The target is the DUF4097 domain-containing protein of Streptococcus suis: MTIQDFQLFVENGDMLIENSHISLIRLLHINGEVAINQSTLTSPADITDTTRSILTVEDGDFKAENLKLEGKHGISNYDGSIDISLHPKTKTDIHIDASQNNLGIDLPTYSNPQATNYLYISTLDGELNIQ

The starting nanobody, numbered sequentially rather than by an antibody scheme, is: EVQLVESGGGVVQPGGSLRLSCAASGFDIIFYPMSWVRQAPGKGPEWVSAIFPSGKKTYYADSVKGRFTISRDNSKNTLYLQMNSLRPEDTALYYCAKDPIRGGKFYFEISSQGTLVTVSS

The predicted pose of the binder on its target:
């Protein structure tokens, strides 16, 4: 089942998304942990603005296990850490731009600038782990 | 269609004040950090200030800290910059930008004309 144009604003509390297929997610979580596990995020193939499919956590950790990405996505965390493991199929066709504490970091070896899928991911004050 | 329209610029004497506005359409600013960027004559773009979606976290370049205040009204889809104690070196074309904080790179998608601020005696 596909959920399209999912917009969610959460001020306080923890959020867990599991076993879900979501098209065009826009999420703002202010305080608390966000976890997205065993899930697929997609965006339209013709989308040119990487900020239209975005997940933002202002104060708290963002975690994802076995995350499958199709299309272009952004994940940002201001005060907290990001810990993401990507689905093996995503690793075969993904271009990653990543930053920790407003500095570039070494990208995973599977990141491919010619890939059709794209992930921008950043943290300003916290650790960034991508597997 | 994403559109940002700046307004509120003008000519002002040193020590004066101006309030800039940035009206957004085609997207909801509540989901994005927003910033102000300026470009002085003959110079490259300079980041001025940023504000996170909740409005609770704000950041300023050292050159404007204490004089400028960024704010947002998410219900009106509008970003503001209150500029006080203006100096001749604040003379520039001012732009607002969506999602201006990208790791390791400042990426400015300037899709507008900006608003001109001139500070002169």
């Amino acid at each position: 089942m596909t959920i399209q144009d999912f917009q969610l604003f959460v001020e306080n509390g923890d959020m867990l998304i599991e076993n879900s297929h979501i098209s065009l997610i826009r999420l703002l979580h202010i305080n608390g942990e966000v976890a997205i596990n065993q899930s697929t995020l997609t965006s339209p193939a013709d989308i040119t603005d990487t900020t239209r499919s975005i997940l933002t956590v202002e104060d708290g950790d963002f975690k994802a296990e076995n995350l499958k990405l199709e299309g272009k996505h952004g994940i940002s965390n201001y005060d907290g850490s990001i810990d993401i493991s990507l689905h093996p199929k995503t690793k075969t066709d993904i271009h990653i731009d990543a930053s920790q504490n407003n500095l570039g970091i070494d990208l995973p070896t599977y990141s491919n600038p010619q890939a059709t899928n794209y992930l921008y991911i950043s943290t300003l004050d916290g650790e960034l782990n991508i597997q | 269609e994403v559109q940002l329209v700046e307004s509120g610029g003008g000519v002002v004497q040193p020590g004066g004040s101006l309030r800039l506005s940035c009206a957004a359409s085609g997207f909801d600013i509540i989901f994005y950090p927003m910033s102000w960027v300026r470009q002085a004559p003959g110079k490259g773009p300079e980041w001025v200030s940023a504000i996170f979606p909740s409005g609770k976290k704000t950041y300023y370049a050292d050159s404007v800290k204490g004089r400028f205040t960024i704010s947002r009204d998410n219900s009106k889809n509008t970003l503001y910059l209150q500029m006080n104690s203006l100096r001749p070196e604040d003379t520039a074309l001012y732009y607002c930008a969506k999602d201006p904080i990208r790791g390791g790179k400042f990426y400015f998608e300037i899709s507008s004309q900006g608003t001109l601020v001139t500070v002169s005696s």

All structures and binding effects here are computed estimates, untested by experiment.

Is the F31→T + G104→V design a stronger or weaker binder than the starting nanobody, our template? Weaker, by prediction. The binder loses an aromatic ring in its first binding loop, CDR1, and a flexible glycine in its third, CDR3. Neither version has a reliable placement on the target, so contacts cannot explain the loss.

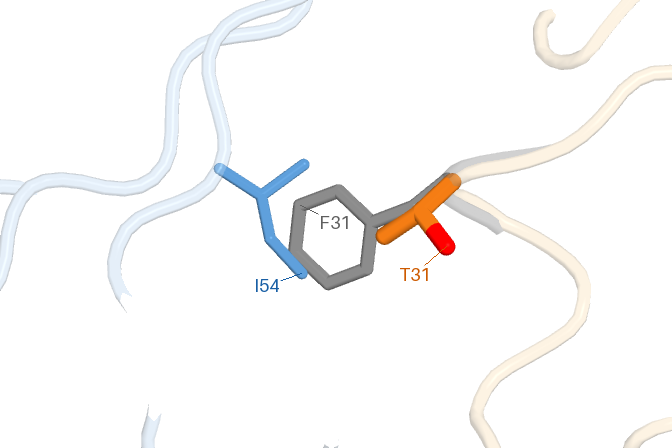
F31→T near target I54, with the old binder overlaid on the new pose, the old side chain gray, the new one orange and target residues blue. Dashes in these pictures mark polar contacts in a single prediction; only those that persist from model to model count as bonds in the text.

What's the verdict on S54→T + Y59→L? Neutral: predicted binding is about unchanged, and the template stays. Threonine preserves a small hydroxyl-bearing side chain in CDR2, while leucine replaces a ring just past that loop. The mildness of the first swap may help explain the tie.

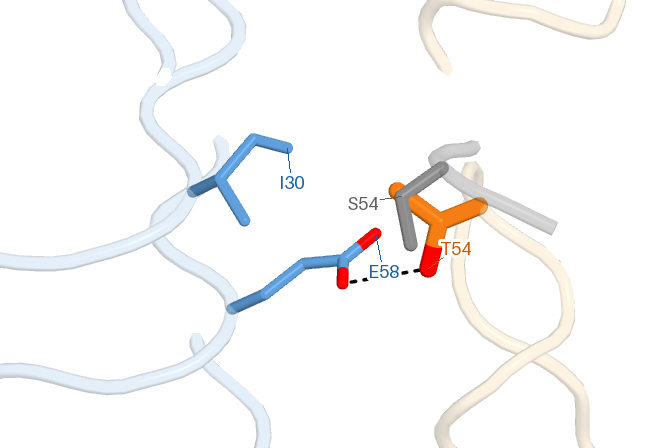
S54→T with target I30 and E58.

Judge Y32→F + S54→G: does binding to the target drop? Yes, it is predicted to drop. Each swap removes a binder hydroxyl, one in CDR1 and one in CDR2. Lost hydrogen bonding is a possible cause, but the poses are too uncertain to show it.

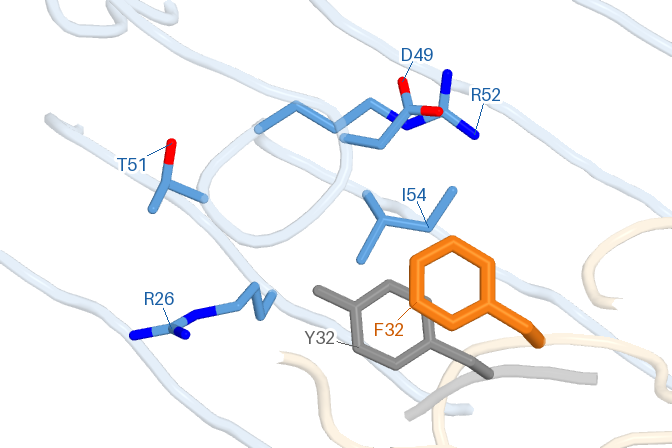
Y32→F with target R26, T51, R52 and I54.

Would replacing the template with P53→V + S54→G improve our binder? No, it is a predicted setback. Proline restricts the backbone and glycine frees it, so losing one and gaining the other may leave CDR2 too loose.

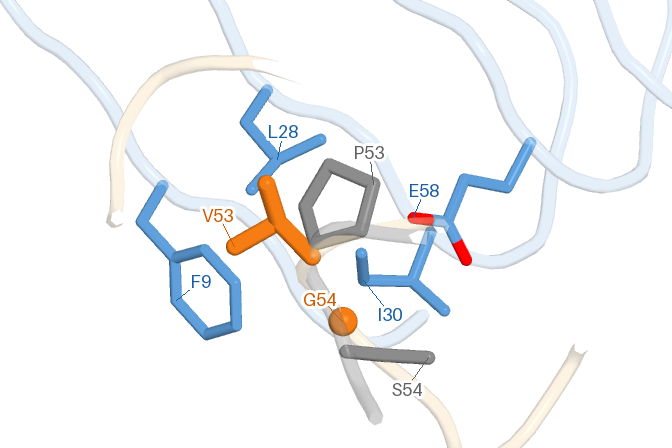
P53→V + S54→G with target F9, L28, I30 and E58.

Does F31→G + E109→H improve binding, or is it a liability? As modelled, it is a liability. Binder position 31 loses its whole side chain, and the far end of CDR3 loses a negative charge. Either swap could be responsible.

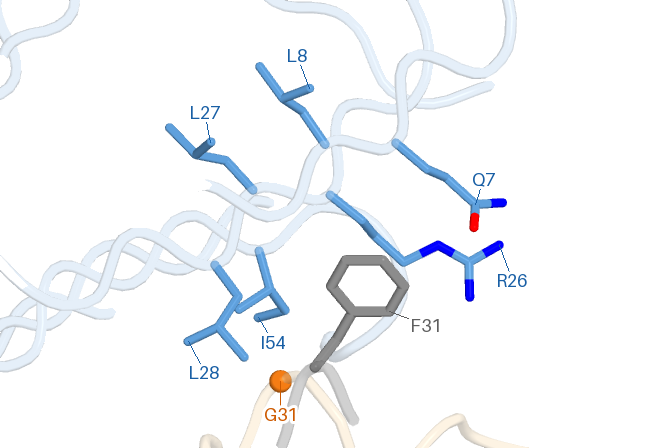
F31→G with target Q7, R26, L28 and I54.

Is S54→V + D99→Q a stronger or weaker binder than the template? It is expected to be weaker. Valine makes a polar CDR2 position hydrophobic, and glutamine removes a charge near the base of CDR3. No dependable contacts show which matters more.

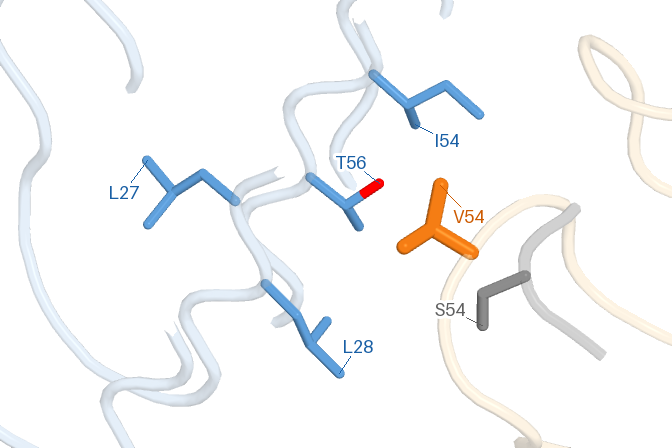
S54→V with target L27, L28, I54 and T56, the old binder overlaid on the new pose.

What's the verdict on F31→I + D99→H + I101→W + R102→T? Unfavorable, with weaker predicted binding. CDR1 trades a flat ring for a branched chain, while CDR3 loses two charged residues and gains a bulky tryptophan. Their effects cannot be separated.

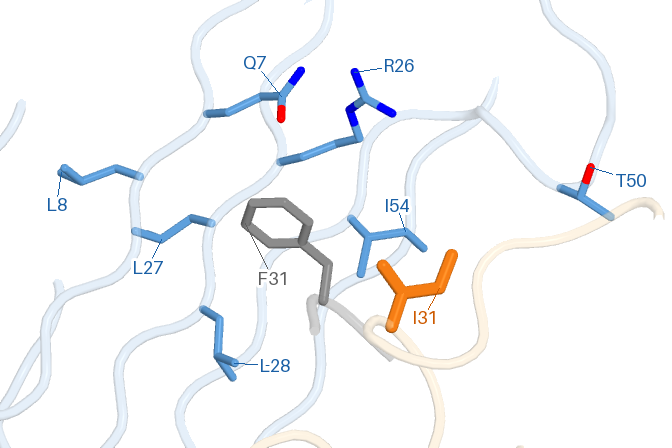
F31→I with target Q7, R26, L28 and I54.

Judge F31→L + Y32→W + D99→K + G103→A: does binding drop? Yes, computed binding falls. The CDR1 pair stays largely hydrophobic but changes shape, while CDR3 takes a charge reversal and loses a glycine. Keeping CDR1 greasy does not appear sufficient in this combination.

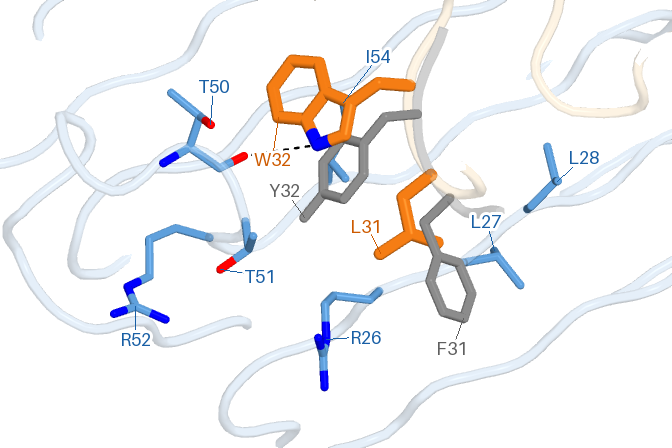
F31→L + Y32→W with target R26, L28, T51 and I54.

Would moving to I30→H + F31→D improve on the template? No, the prediction is a step back. Two adjacent hydrophobic residues in CDR1 become polar, one of them charged. Such groups cost more to pull out of water, which could hurt if this stretch needs to be buried.

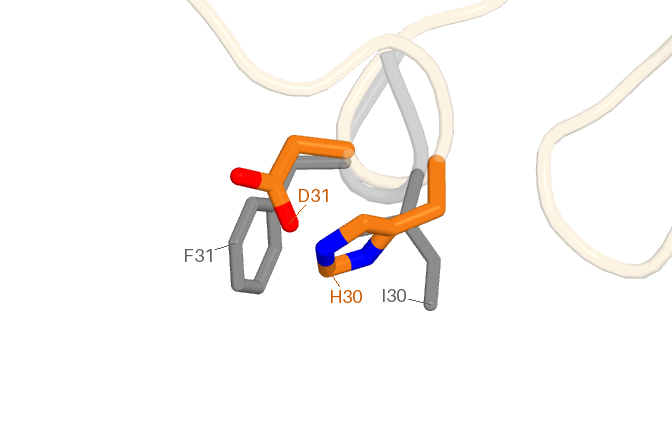
I30→H + F31→D, the old binder overlaid on the new pose, with no target residue near enough to draw.

Does F31→Y + S54→R + Y59→W + I101→F help binding, or is it a liability? It is a predicted liability. All four binder side chains grow, and position 54 gains a positive charge. Crowding is plausible, though unconfirmed without a trustworthy pose.

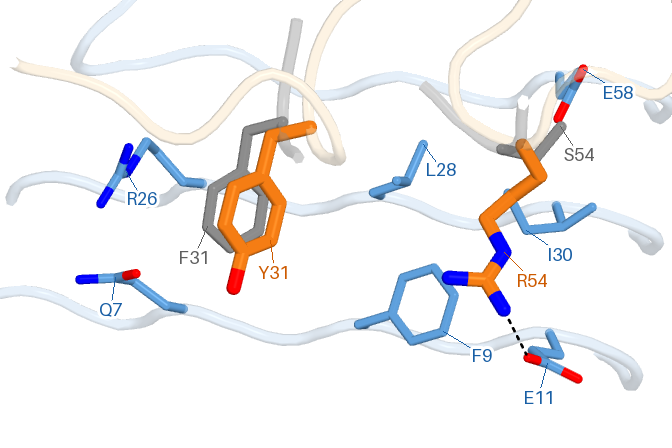
F31→Y + S54→R with target F9, E11, L28 and E58.

Is Y32→I + P53→D + S54→G + G103→D stronger or weaker than the template? Weaker, as modelled. The binder gains two negative charges and gives up a CDR1 ring and the CDR2 proline. Either charge or altered loop shape could account for the result.

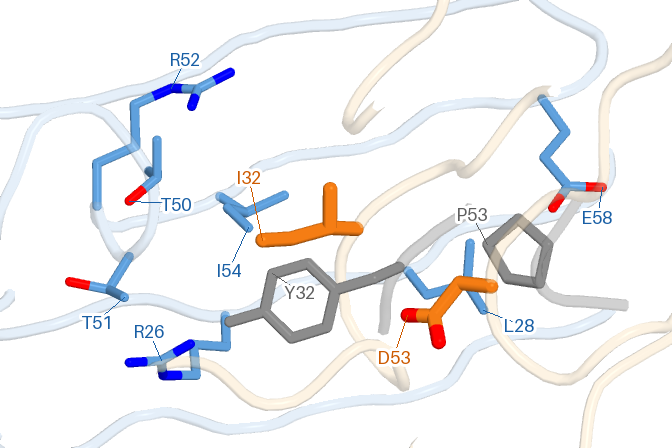
Y32→I + P53→D with target R26, L28, I54 and E58.

What's the verdict on Y32→F + S54→A + K57→I + G103→N? Unfavorable: binding is expected to weaken. The hydroxyls at binder positions 32 and 54 disappear again, now along with a CDR2 charge and a CDR3 glycine. The uncertain placement leaves the cause open.

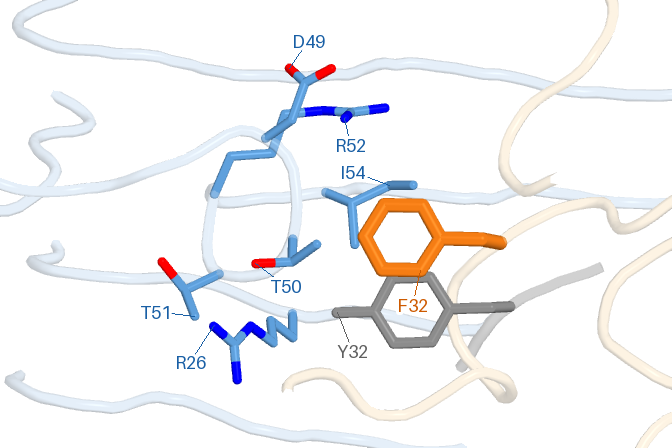
Y32→F with target R26, D49, T50 and I54.

Judge Y32→W + S54→K: does binding drop? Yes, the prediction is lower, so the starting nanobody remains the template. A larger ring enters CDR1, and a long, charged chain replaces the small CDR2 serine. Size may be the trouble, but neither swap is tested alone.

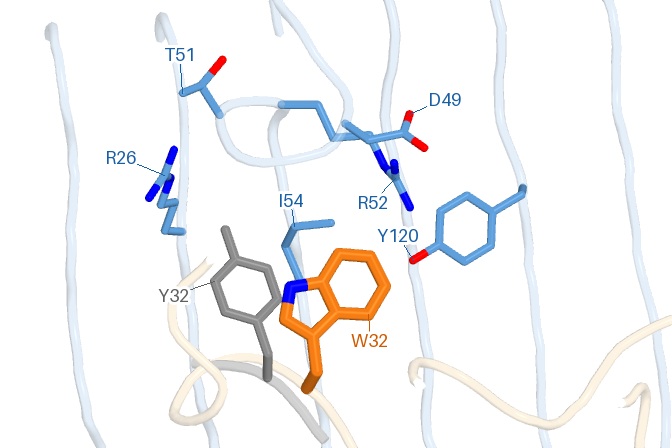
Y32→W with target R26, R52, I54 and Y120.

Would replacing the template with P33→M + I101→F improve our binder? Yes, it is a large predicted improvement, and this design becomes the template. Where the old binder has no reliable placement, this one has identifiable contacts. Binder M33, at the end of CDR1, rests against target Y78 and L124 and forms a backbone hydrogen bond with Y78. Binder F101, in CDR3, only grazes target N102.

Methionine offers a flexible hydrophobic chain suited to a ring and a leucine, and it restores the backbone NH that proline lacks. That points toward M33, especially since I101→F also appears in an earlier losing design, but the gain belongs to the pair.

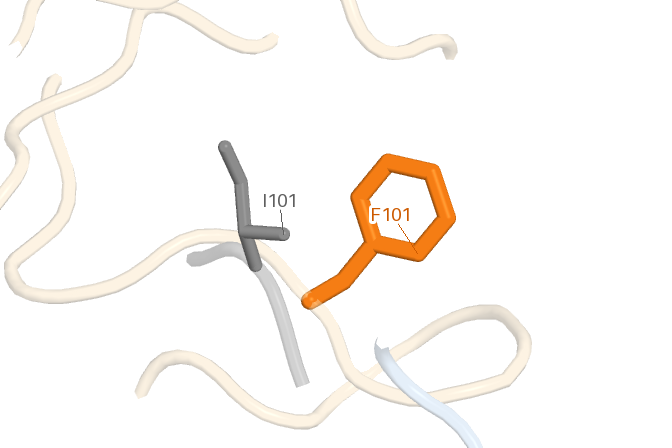
I101→F, the old binder overlaid on the new pose, with no target residue near enough to draw.

Does G26→I + F52→L + P100→T + G104→H improve binding, or is it a liability? It improves predicted binding, and all four swaps enter the template. In CDR2, binder F52 lies against target E58, Y78 and L124, and the smaller L52 keeps the first two. In CDR3, binder H104 makes a hydrogen bond to target S99, where glycine has no lasting contact.

Binder G26 brushes target T51, whereas I26 has no consistent partner, and neither does proline or threonine at binder position 100. Elsewhere, binder P53 gains contact with target L28, and binder M33 loses target L124. The new hydrogen bond and a resettled CDR2 may outweigh the losses, though no single swap can take the credit.

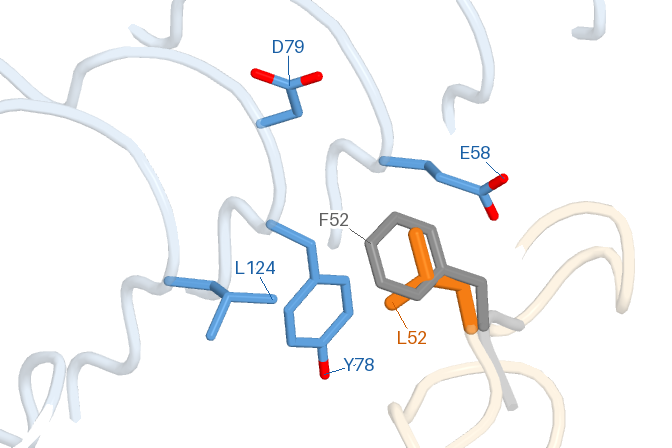
F52→L with target E58, Y78, D79 and L124.

Is I26→G + Y107→R a stronger or weaker binder than this template? Stronger, by prediction, and both swaps are kept. Binder position 26 returns to glycine, with no stable target contact before or after. In CDR3, binder Y107 has no regular partner, but R107 forms a salt bridge with target D97 and lies against target Y120.

Arginine suits such a spot, with a positive tip for the acid and a long chain that can rest along a ring. It is the likelier source of the gain, though it is not tested alone. Binder F101 also now settles against target N102, and binder R102 gains a backbone hydrogen bond to that same residue.

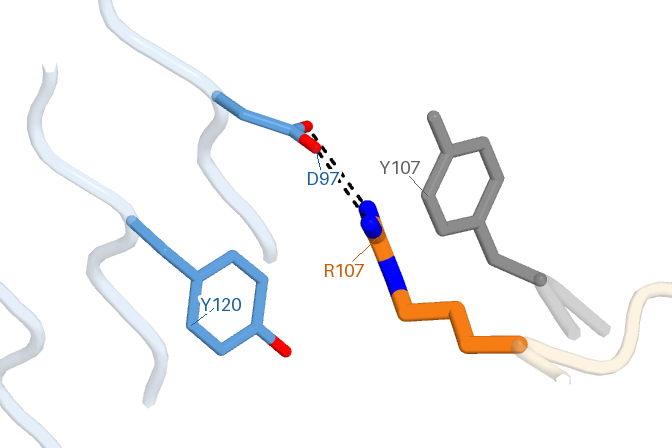
Y107→R with target D97 and Y120.

This last design is the best overall, carrying P33→M + F52→L + P100→T + I101→F + G104→H + Y107→R. It is predicted to bind far better than the start, with moderate confidence in its interface. Its sequence is: EVQLVESGGGVVQPGGSLRLSCAASGFDIIFYMMSWVRQAPGKGPEWVSAILPSGKKTYYADSVKGRFTISRDNSKNTLYLQMNSLRPEDTALYYCAKDTFRGHKFRFEISSQGTLVTVSS

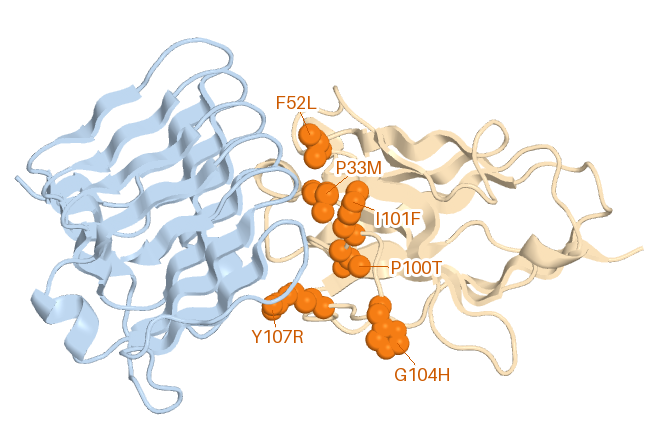
The final complex, with the target pale blue, the binder pale orange and side chains that differ from the start as orange spheres.

The predictions favor a hydrophobic CDR1 lying across the target's strands. Binder F31 covers target Q7, F9, R26, L27, L28 and I54, flanked by binder I30 and Y32. Around target Y78, they favor hydrophobic side chains at binder M33, L52 and P53, with a hydrogen bond from binder D99. The ring of binder F101 meets target N102 and L124.

They also favor matched polar groups. The small binder S54 hydrogen-bonds to target E58, and binder D28, K56 and R107 form salt bridges with target R26, E11 and D97, respectively. The roles of binder T100 and H104 are less clear, since neither has an established contact in the final interface.

The swaps to be wary of are those that replace binder F31, Y32, P53 or D99, or strip the hydroxyl from position 54. Every design that does so has weaker predicted binding, although each combines several swaps on a starting template whose pose is uncertain.